User: The target is a serine/threonine protein kinase, possibly just one domain of it.

Target sequence: MNAEAGSLPEFDRSGTAALERSGTAARCGPEVVAPEGVEAQTCVMARGKAVWGRVYYRNTTGEELRSVLTLMGPGGRTVELHCAPAAHDEPGTCETPRVPSSGTPGSATAIAEFMGAGPVEEAPLLLRAGSERAPGARG

Starting antibody Fv: VH: QVQLVQSGAEVKKPGASVKVSCKAFGYSFGYSFTHWVRQAPGQGLEWVGWINTYDGRTNYAQKFQGRVTMTRDTSISTAYMELSRLRSDDTAVYYCARRGDKGVLKLIWGQGTMVTVSS VL: DIQMTQSPSSVSASVGDRVTIACRASESVSDNFNWYQQRPGKAPQLLIYAATLLNSGVPSRFSGSGSGTDFTLTINSLQPEDFATYYCQQTLITPWTFGGGTKLEIK

A model of the two together, with the target as the first chain:
Amino acid sequence: MNAEAGSLPEFDRSGTAALERSGTAARCGPEVVAPEGVEAQTCVMARGKAVWGRVYYRNTTGEELRSVLTLMGPGGRTVELHCAPAAHDEPGTCETPRVPSSGTPGSATAIAEFMGAGPVEEAPLLLRAGSERAPGARG
Amino acid sequence: QVQLVQSGAEVKKPGASVKVSCKAFGYSFGYSFTHWVRQAPGQGLEWVGWINTYDGRTNYAQKFQGRVTMTRDTSISTAYMELSRLRSDDTAVYYCARRGDKGVLKLIWGQGTMVTVSS
Amino acid sequence: DIQMTQSPSSVSASVGDRVTIACRASESVSDNFNWYQQRPGKAPQLLIYAATLLNSGVPSRFSGSGSGTDFTLTINSLQPEDFATYYCQQTLITPWTFGGGTKLEIK
């Protein structure tokens, strides 16, 4: 086997182009990195008449984390999904259910939030990654 | 820790409007949804809608479309729910709820606001 | 919309008993699921969030279990203050939906 065939890809901020070749559109925000060992990139995905949220992440903290992925979908419908990112060094993903749409990521947005390990009442918010590029530009 | 404090009880006549407030303390107000839920006397819990307190977008349950308006004032960390054209079956305790800063999985609830609609 | 079905609608039990209350979602909600206790004349209080996590101040005799569509609230060693109505809730997708309630009565 050559290295190209056997390599697992790293988390890739440019993955939008590969998804477009497969017929899935994605609009992704910037990668966000927390010093505690979490990195993530959150996207709104579209294929056909469906949209959904997806977060790509890597959890190198050594502990299973808890996270919430929220899609603010077309028609004002929201979906909040709890995820439990495992503590391993492979890239992972978490996705909301798909919801009906007009077929593009359009006005939908998604936000992923990752909290630290330990008792939930005491765990800090480690990382917030949104699907929009300019979060401070609205009023 | 996040705390939500709601405005006091209201007594209204049919046809009037009511505006309930929900103020957040000990927390940055933006970046989350504030949900509204009500409970009529002797009944279960019913979702009314949400407001995204960061950007002001809203979504309402279908039965309240056209009668409910949710707003917020970020300068005082307060969300509002206004229900118009009140009828006797709108008598209920109205609650606000949102996720807390430290336990993003956990919902934090306001204490509730009794709205009584009577002739 | 996701329908939440609670059973039983009421249960009679004695102090010291172990009581279980069930809630079924019409489609998977993963662990996006809460339990509430409402004592007569009082506001509902969060007991369990994320299906299994005790809210601060809730006695350890309460526990939640389940994931996906089938959820259970268990009260070990029932106390007099536990006579209340219990509600389940899904938080996966709006509109949030609640179970119809389970009234727990003393024998």

What is the site like?

Expert: It is mostly a surface of strands. The stretch from Gly76 to His82 offers backbone hydrogen bonds, polar Thr78 and acidic Glu80. Val68, Met72 and Met115 provide hydrophobic surface, and a loop presents Val120 and Glu121.

All structures and binding changes here are computed, not measured experimentally. Binder residues carry H: or L: for the heavy or light chain, target residues have no prefix, and numbering is sequential along each chain.

User: What does L:p.Asp31Phe do in CDR-L1?

Expert: It gives a predicted loss against the start, which remains the working design. L:Asp31 rests against His82 and hydrogen-bonds to it. Phenylalanine is bulky and nonpolar, but this candidate cannot be placed reliably, so the cause is uncertain.

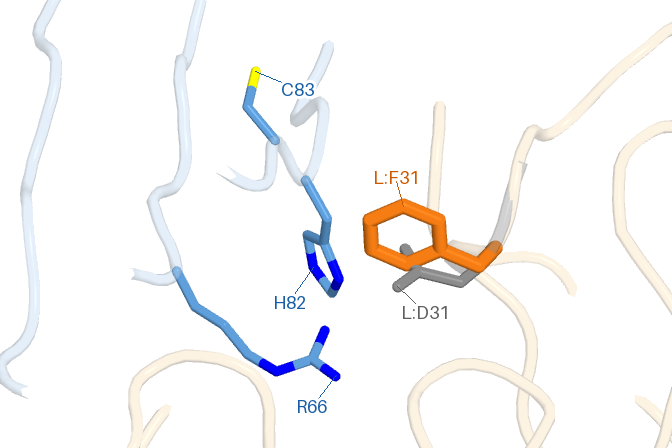
L:p.Asp31Phe is shown with the old side chain gray, the new one orange, and target Arg66, His82 and Cys83 blue. The close-ups each come from a single predicted structure, whose polar contacts are dashed; the text follows the consensus of the predictions, so the two can differ.

User: And H:p.Phe33Leu in CDR-H1?

Expert: This is a predicted gain, and the candidate becomes the working design. Phenylalanine touches Met72 and Thr78; leucine keeps only Thr78, while H:Leu105 picks up Val68. A smaller side chain may let the loops settle better, though the contacts alone do not establish that.

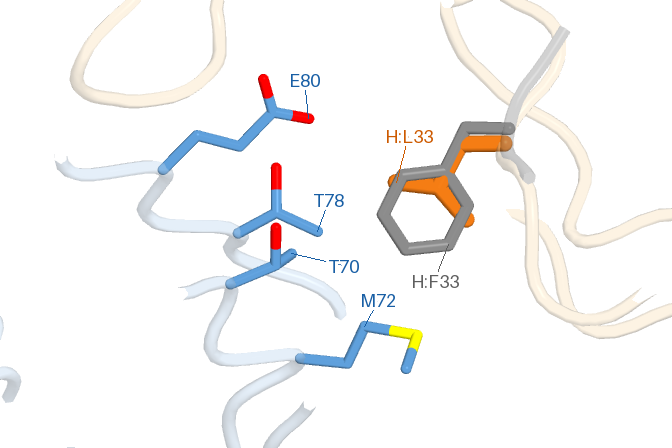
H:p.Phe33Leu appears with target Thr70, Met72, Thr78 and Glu80.

User: How does H:p.Arg99Ser fare in CDR-H3?

Expert: A loss is predicted, so arginine stays. It forms salt bridges with Glu80 and Glu113, whereas serine makes no lasting contact. L:Asn32 gains a hydrogen bond to the Glu80 backbone, apparently too little to replace a long, positive side chain.

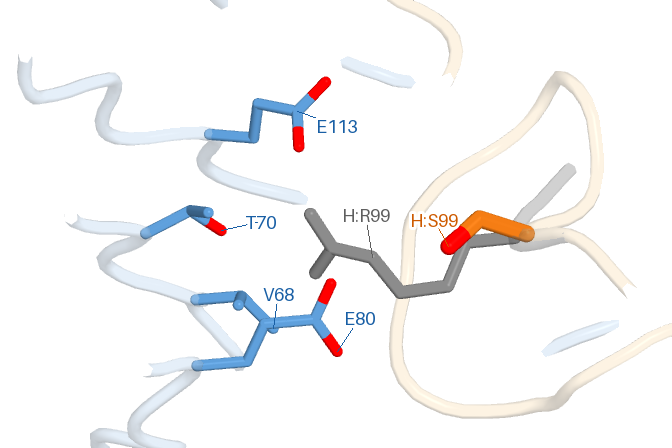
H:p.Arg99Ser is drawn with target Val68, Thr70, Glu80 and Glu113.

User: What about L:p.Asp31His?

Expert: Predicted binding is about level, and aspartate is kept. Histidine only grazes His82, L:Asn32 trades its bond to the His82 backbone for one to the Glu80 backbone, and H:Leu105 leaves Val68. The aspartate's hydrogen bond thus seems dispensable, so its removal alone is unlikely to explain the phenylalanine result.

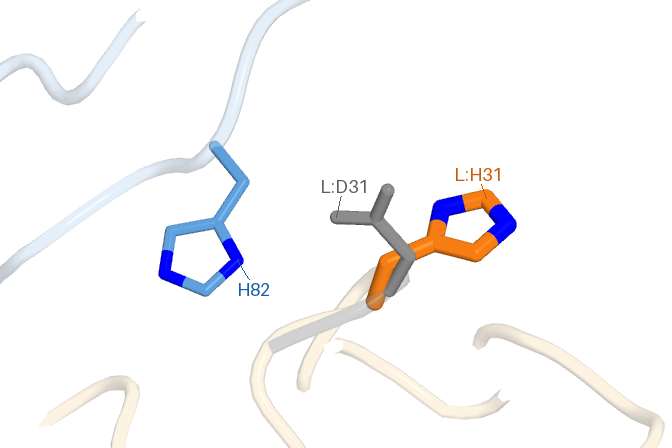
L:p.Asp31His is shown with target His82.

User: And H:p.Tyr54Phe in CDR-H2?

Expert: The prediction hardly moves, so tyrosine remains. Neither ring holds a consistent target contact in this background, which probably leaves the hydroxyl little to contribute.

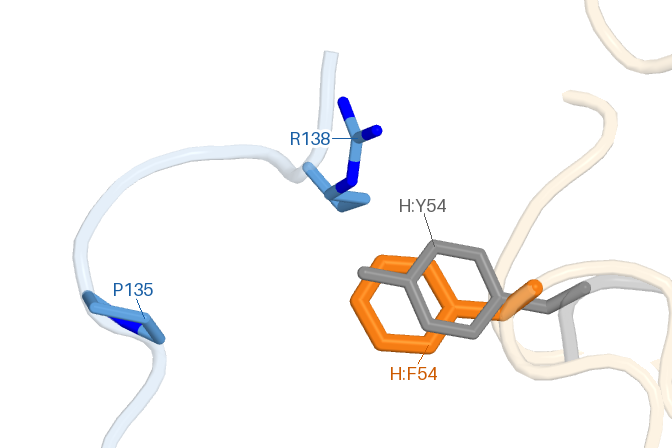
H:p.Tyr54Phe appears with target Pro135 and Arg138.

User: What happens with L:p.Asn32Trp in CDR-L1?

Expert: It is a predicted tie and is not adopted. Asparagine touches Leu81 and His82, hydrogen-bonding to the latter's side chain and backbone. Tryptophan loses those bonds but spreads onto Val68 and Glu80.

Elsewhere, H:Leu33 reaches Met72, while H:Arg57 and H:Asn59 bond to the backbones of Ser107 and Gly76, respectively. However, L:Asp31 loses His82 and H:Leu105 loses Val68. These exchanges plausibly cancel.

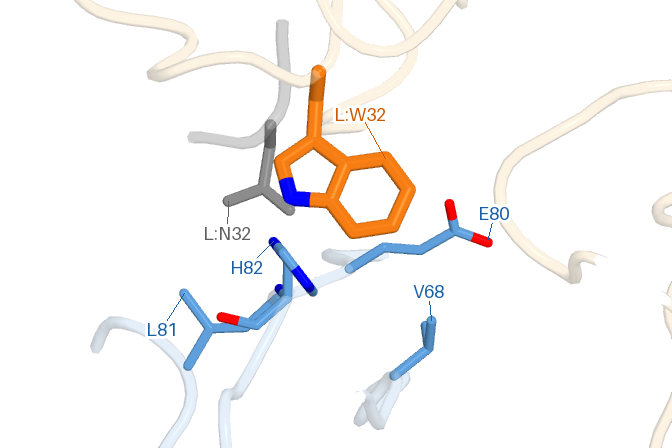
L:p.Asn32Trp is drawn with target Val68, Glu80, Leu81 and His82.

User: What about H:p.Trp50Lys in CDR-H2?

Expert: A large predicted gain makes this the working design. Tryptophan lies against Gly76 and Thr78 and hydrogen-bonds to the Gly76 backbone. Lysine keeps that bond and replaces the packing with a hydrogen bond to Thr78. H:Leu33 now touches Met72 and Glu80, and H:His35 hydrogen-bonds to Glu80. A slender, flexible donor seems to suit this polar patch, perhaps also letting its neighbours approach.

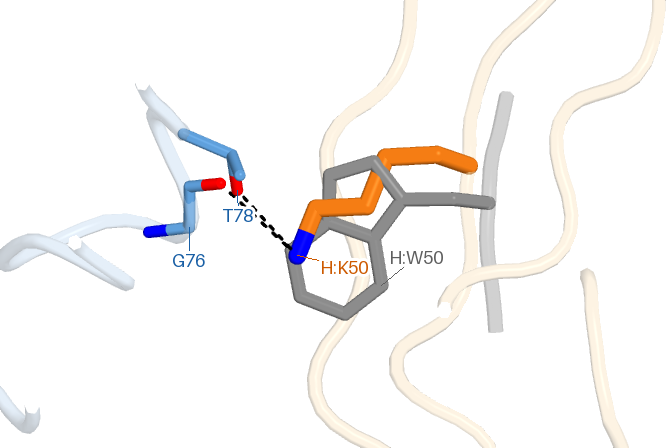
H:p.Trp50Lys is shown with target Gly76 and Thr78.

User: And H:p.Lys102Met in CDR-H3?

Expert: No real change is predicted, and lysine stays. It merely brushes Met115, Val120 and Ala123, and methionine brushes only Met115. Such light contact probably makes the charge unimportant.

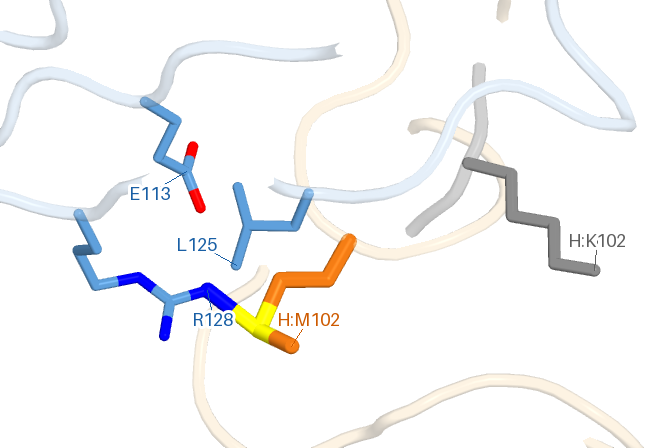
H:p.Lys102Met appears with target Glu113, Leu125 and Arg128, with the old binder overlaid on the new pose.

User: How does H:p.Lys106Tyr fare in the same loop?

Expert: It comes out even in the prediction and is set aside. Lysine's salt bridge with Glu121 gives way to tyrosine packing against Val120, and H:Gly103 gains a main-chain hydrogen bond with Val120. One hold on this target loop appears to substitute for another.

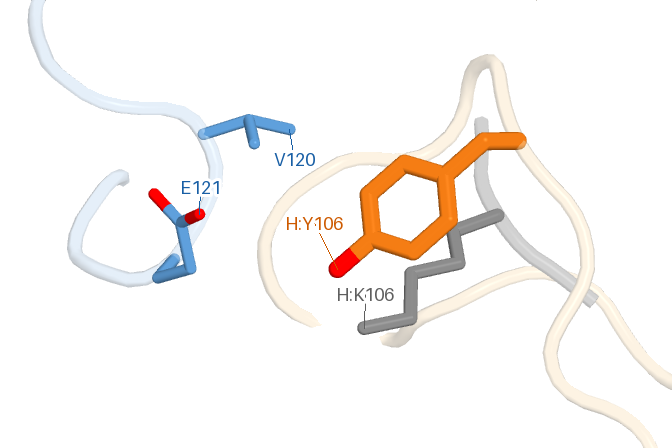
H:p.Lys106Tyr is drawn with target Val120 and Glu121.

User: What does H:p.Arg99Gln do?

Expert: The predicted loss is large, so the working design stands. Arginine lies against Glu80 and forms a salt bridge with it. The glutamine candidate has no trustworthy placement from which to read contacts. Since serine also loses, the positive charge probably matters, and polarity alone seems insufficient.

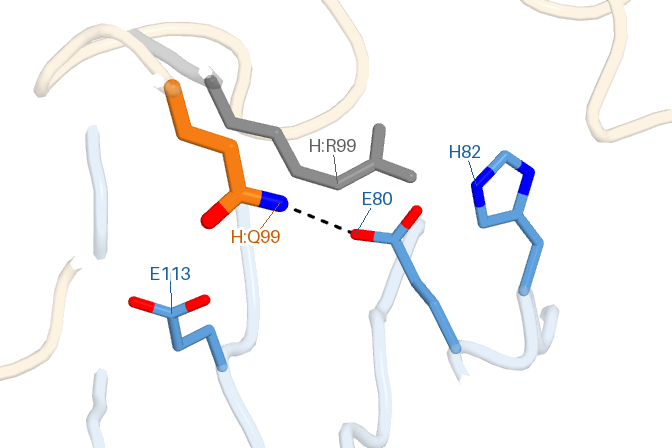
H:p.Arg99Gln is shown with target Glu80, His82 and Glu113.

User: And H:p.Ser32Ala in CDR-H1?

Expert: Expected binding is much the same, and serine is retained. Neither residue engages the target steadily. H:Lys50 loses its bond to the Gly76 backbone, suggesting that this bond is not essential.

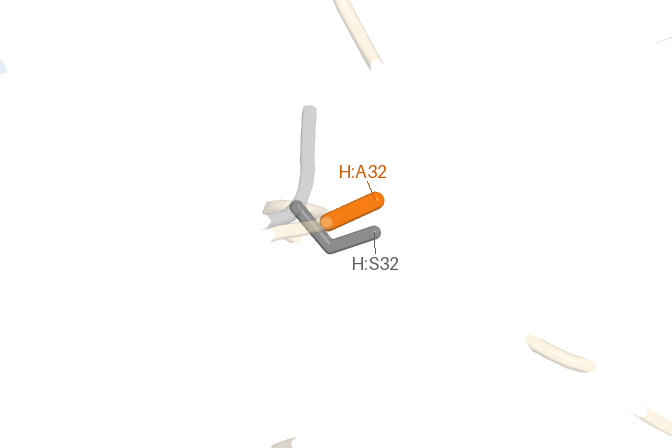
H:p.Ser32Ala appears with no target residue near enough to draw.

User: What happens with H:p.Val104Leu in CDR-H3?

Expert: It brings a predicted gain and joins the working design. Valine contacts Val68 and Met115; leucine keeps both and extends to Glu113, while H:Gly103 forms a main-chain hydrogen bond with Val120. The longer hydrophobic side chain likely fills this space better.

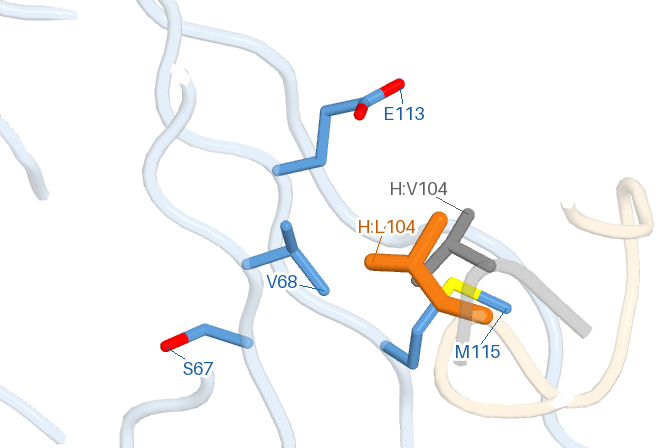
H:p.Val104Leu is drawn with target Ser67, Val68, Glu113 and Met115.

User: What about H:p.Ser32Gln?

Expert: This mutation is predicted to be neutral and is left out. Despite its length, glutamine finds no stable partner, just like serine. H:Leu104 slips off Val68 without evident cost.

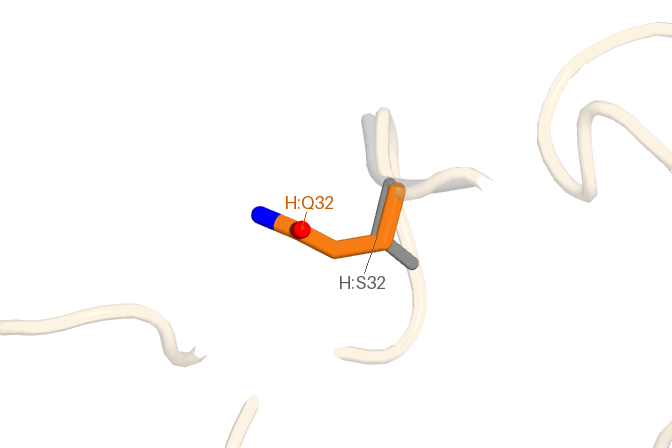
H:p.Ser32Gln is shown without target residues, as none is close enough.

User: And H:p.Asn52Tyr in CDR-H2?

Expert: Modelled binding holds steady, so asparagine stays. Tyrosine keeps its Met72 contact and adds Ile111. H:Gly103 gains a main-chain bond with Ala123, but H:Leu104 loses Val68, which may offset the additions.

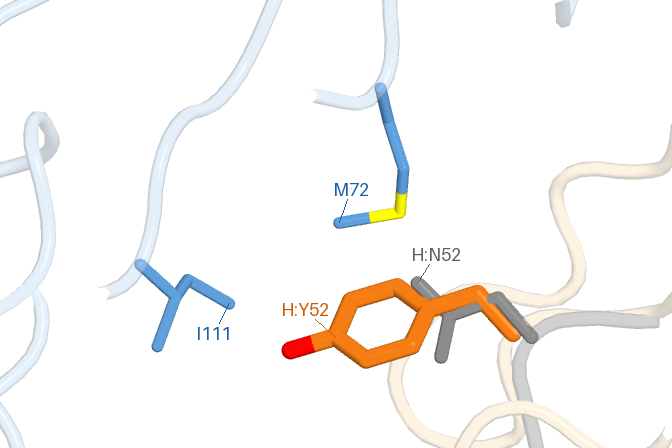
H:p.Asn52Tyr appears with target Met72 and Ile111.

User: How does H:p.Lys106Arg fare?

Expert: The prediction is essentially unchanged, and lysine is kept. Both residues lean on Glu121 and form a salt bridge with it, so either positive group seems adequate.

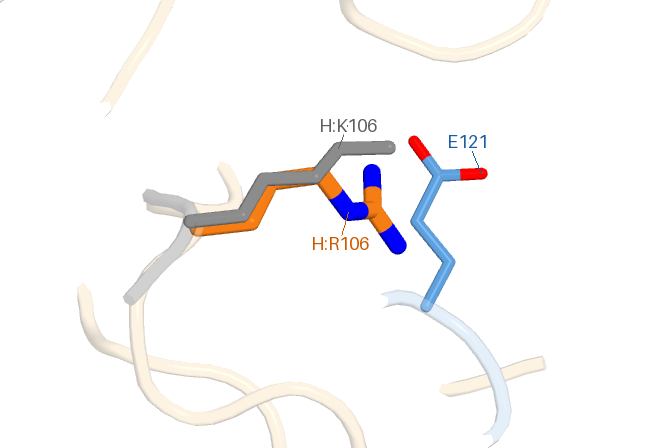
H:p.Lys106Arg is drawn with target Glu121.

User: Which candidate ranks highest overall?

Expert: The one carrying H:p.Phe33Leu + H:p.Trp50Lys + H:p.Val104Leu, with a large predicted gain over the start and a confidently modelled interface.

Its sequence: VH: QVQLVQSGAEVKKPGASVKVSCKAFGYSFGYSLTHWVRQAPGQGLEWVGKINTYDGRTNYAQKFQGRVTMTRDTSISTAYMELSRLRSDDTAVYYCARRGDKGLLKLIWGQGTMVTVSS VL: DIQMTQSPSSVSASVGDRVTIACRASESVSDNFNWYQQRPGKAPQLLIYAATLLNSGVPSRFSGSGSGTDFTLTINSLQPEDFATYYCQQTLITPWTFGGGTKLEIK

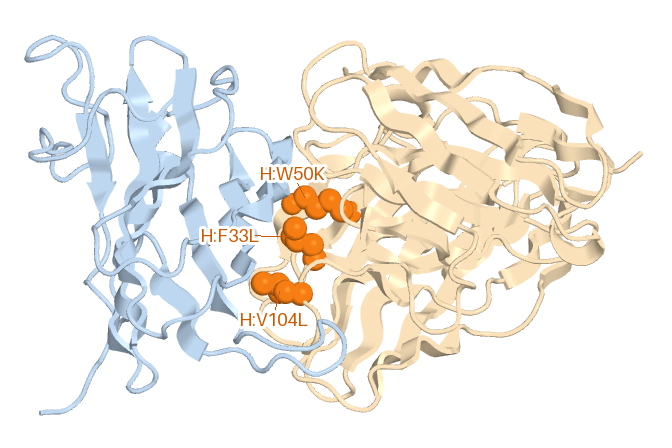
The whole complex shows the target pale blue, the binder pale orange, and side chains that differ from the start as orange spheres.

User: What does this target want from a binder?

Expert: The predictions favor arginine at H:99 facing Glu80, supported by H:His35, and a slim donor such as lysine at H:50 for Thr78. They prefer leucine at both H:33 and H:104, where it replaces a ring and a shorter valine, respectively.

In the light chain, L:Leu92 and L:Thr94 pair their backbones with Glu80 and Thr78, though no candidate tests them, and L:Asp31 and L:Asn32 hold His82. Positions H:32, H:52, H:54, H:102, H:106 and L:32 tolerate the substitutions tried without predicted benefit.

The predictions argue against a neutral residue at H:99, phenylalanine at L:31, and the original bulky aromatics at H:33 and H:50.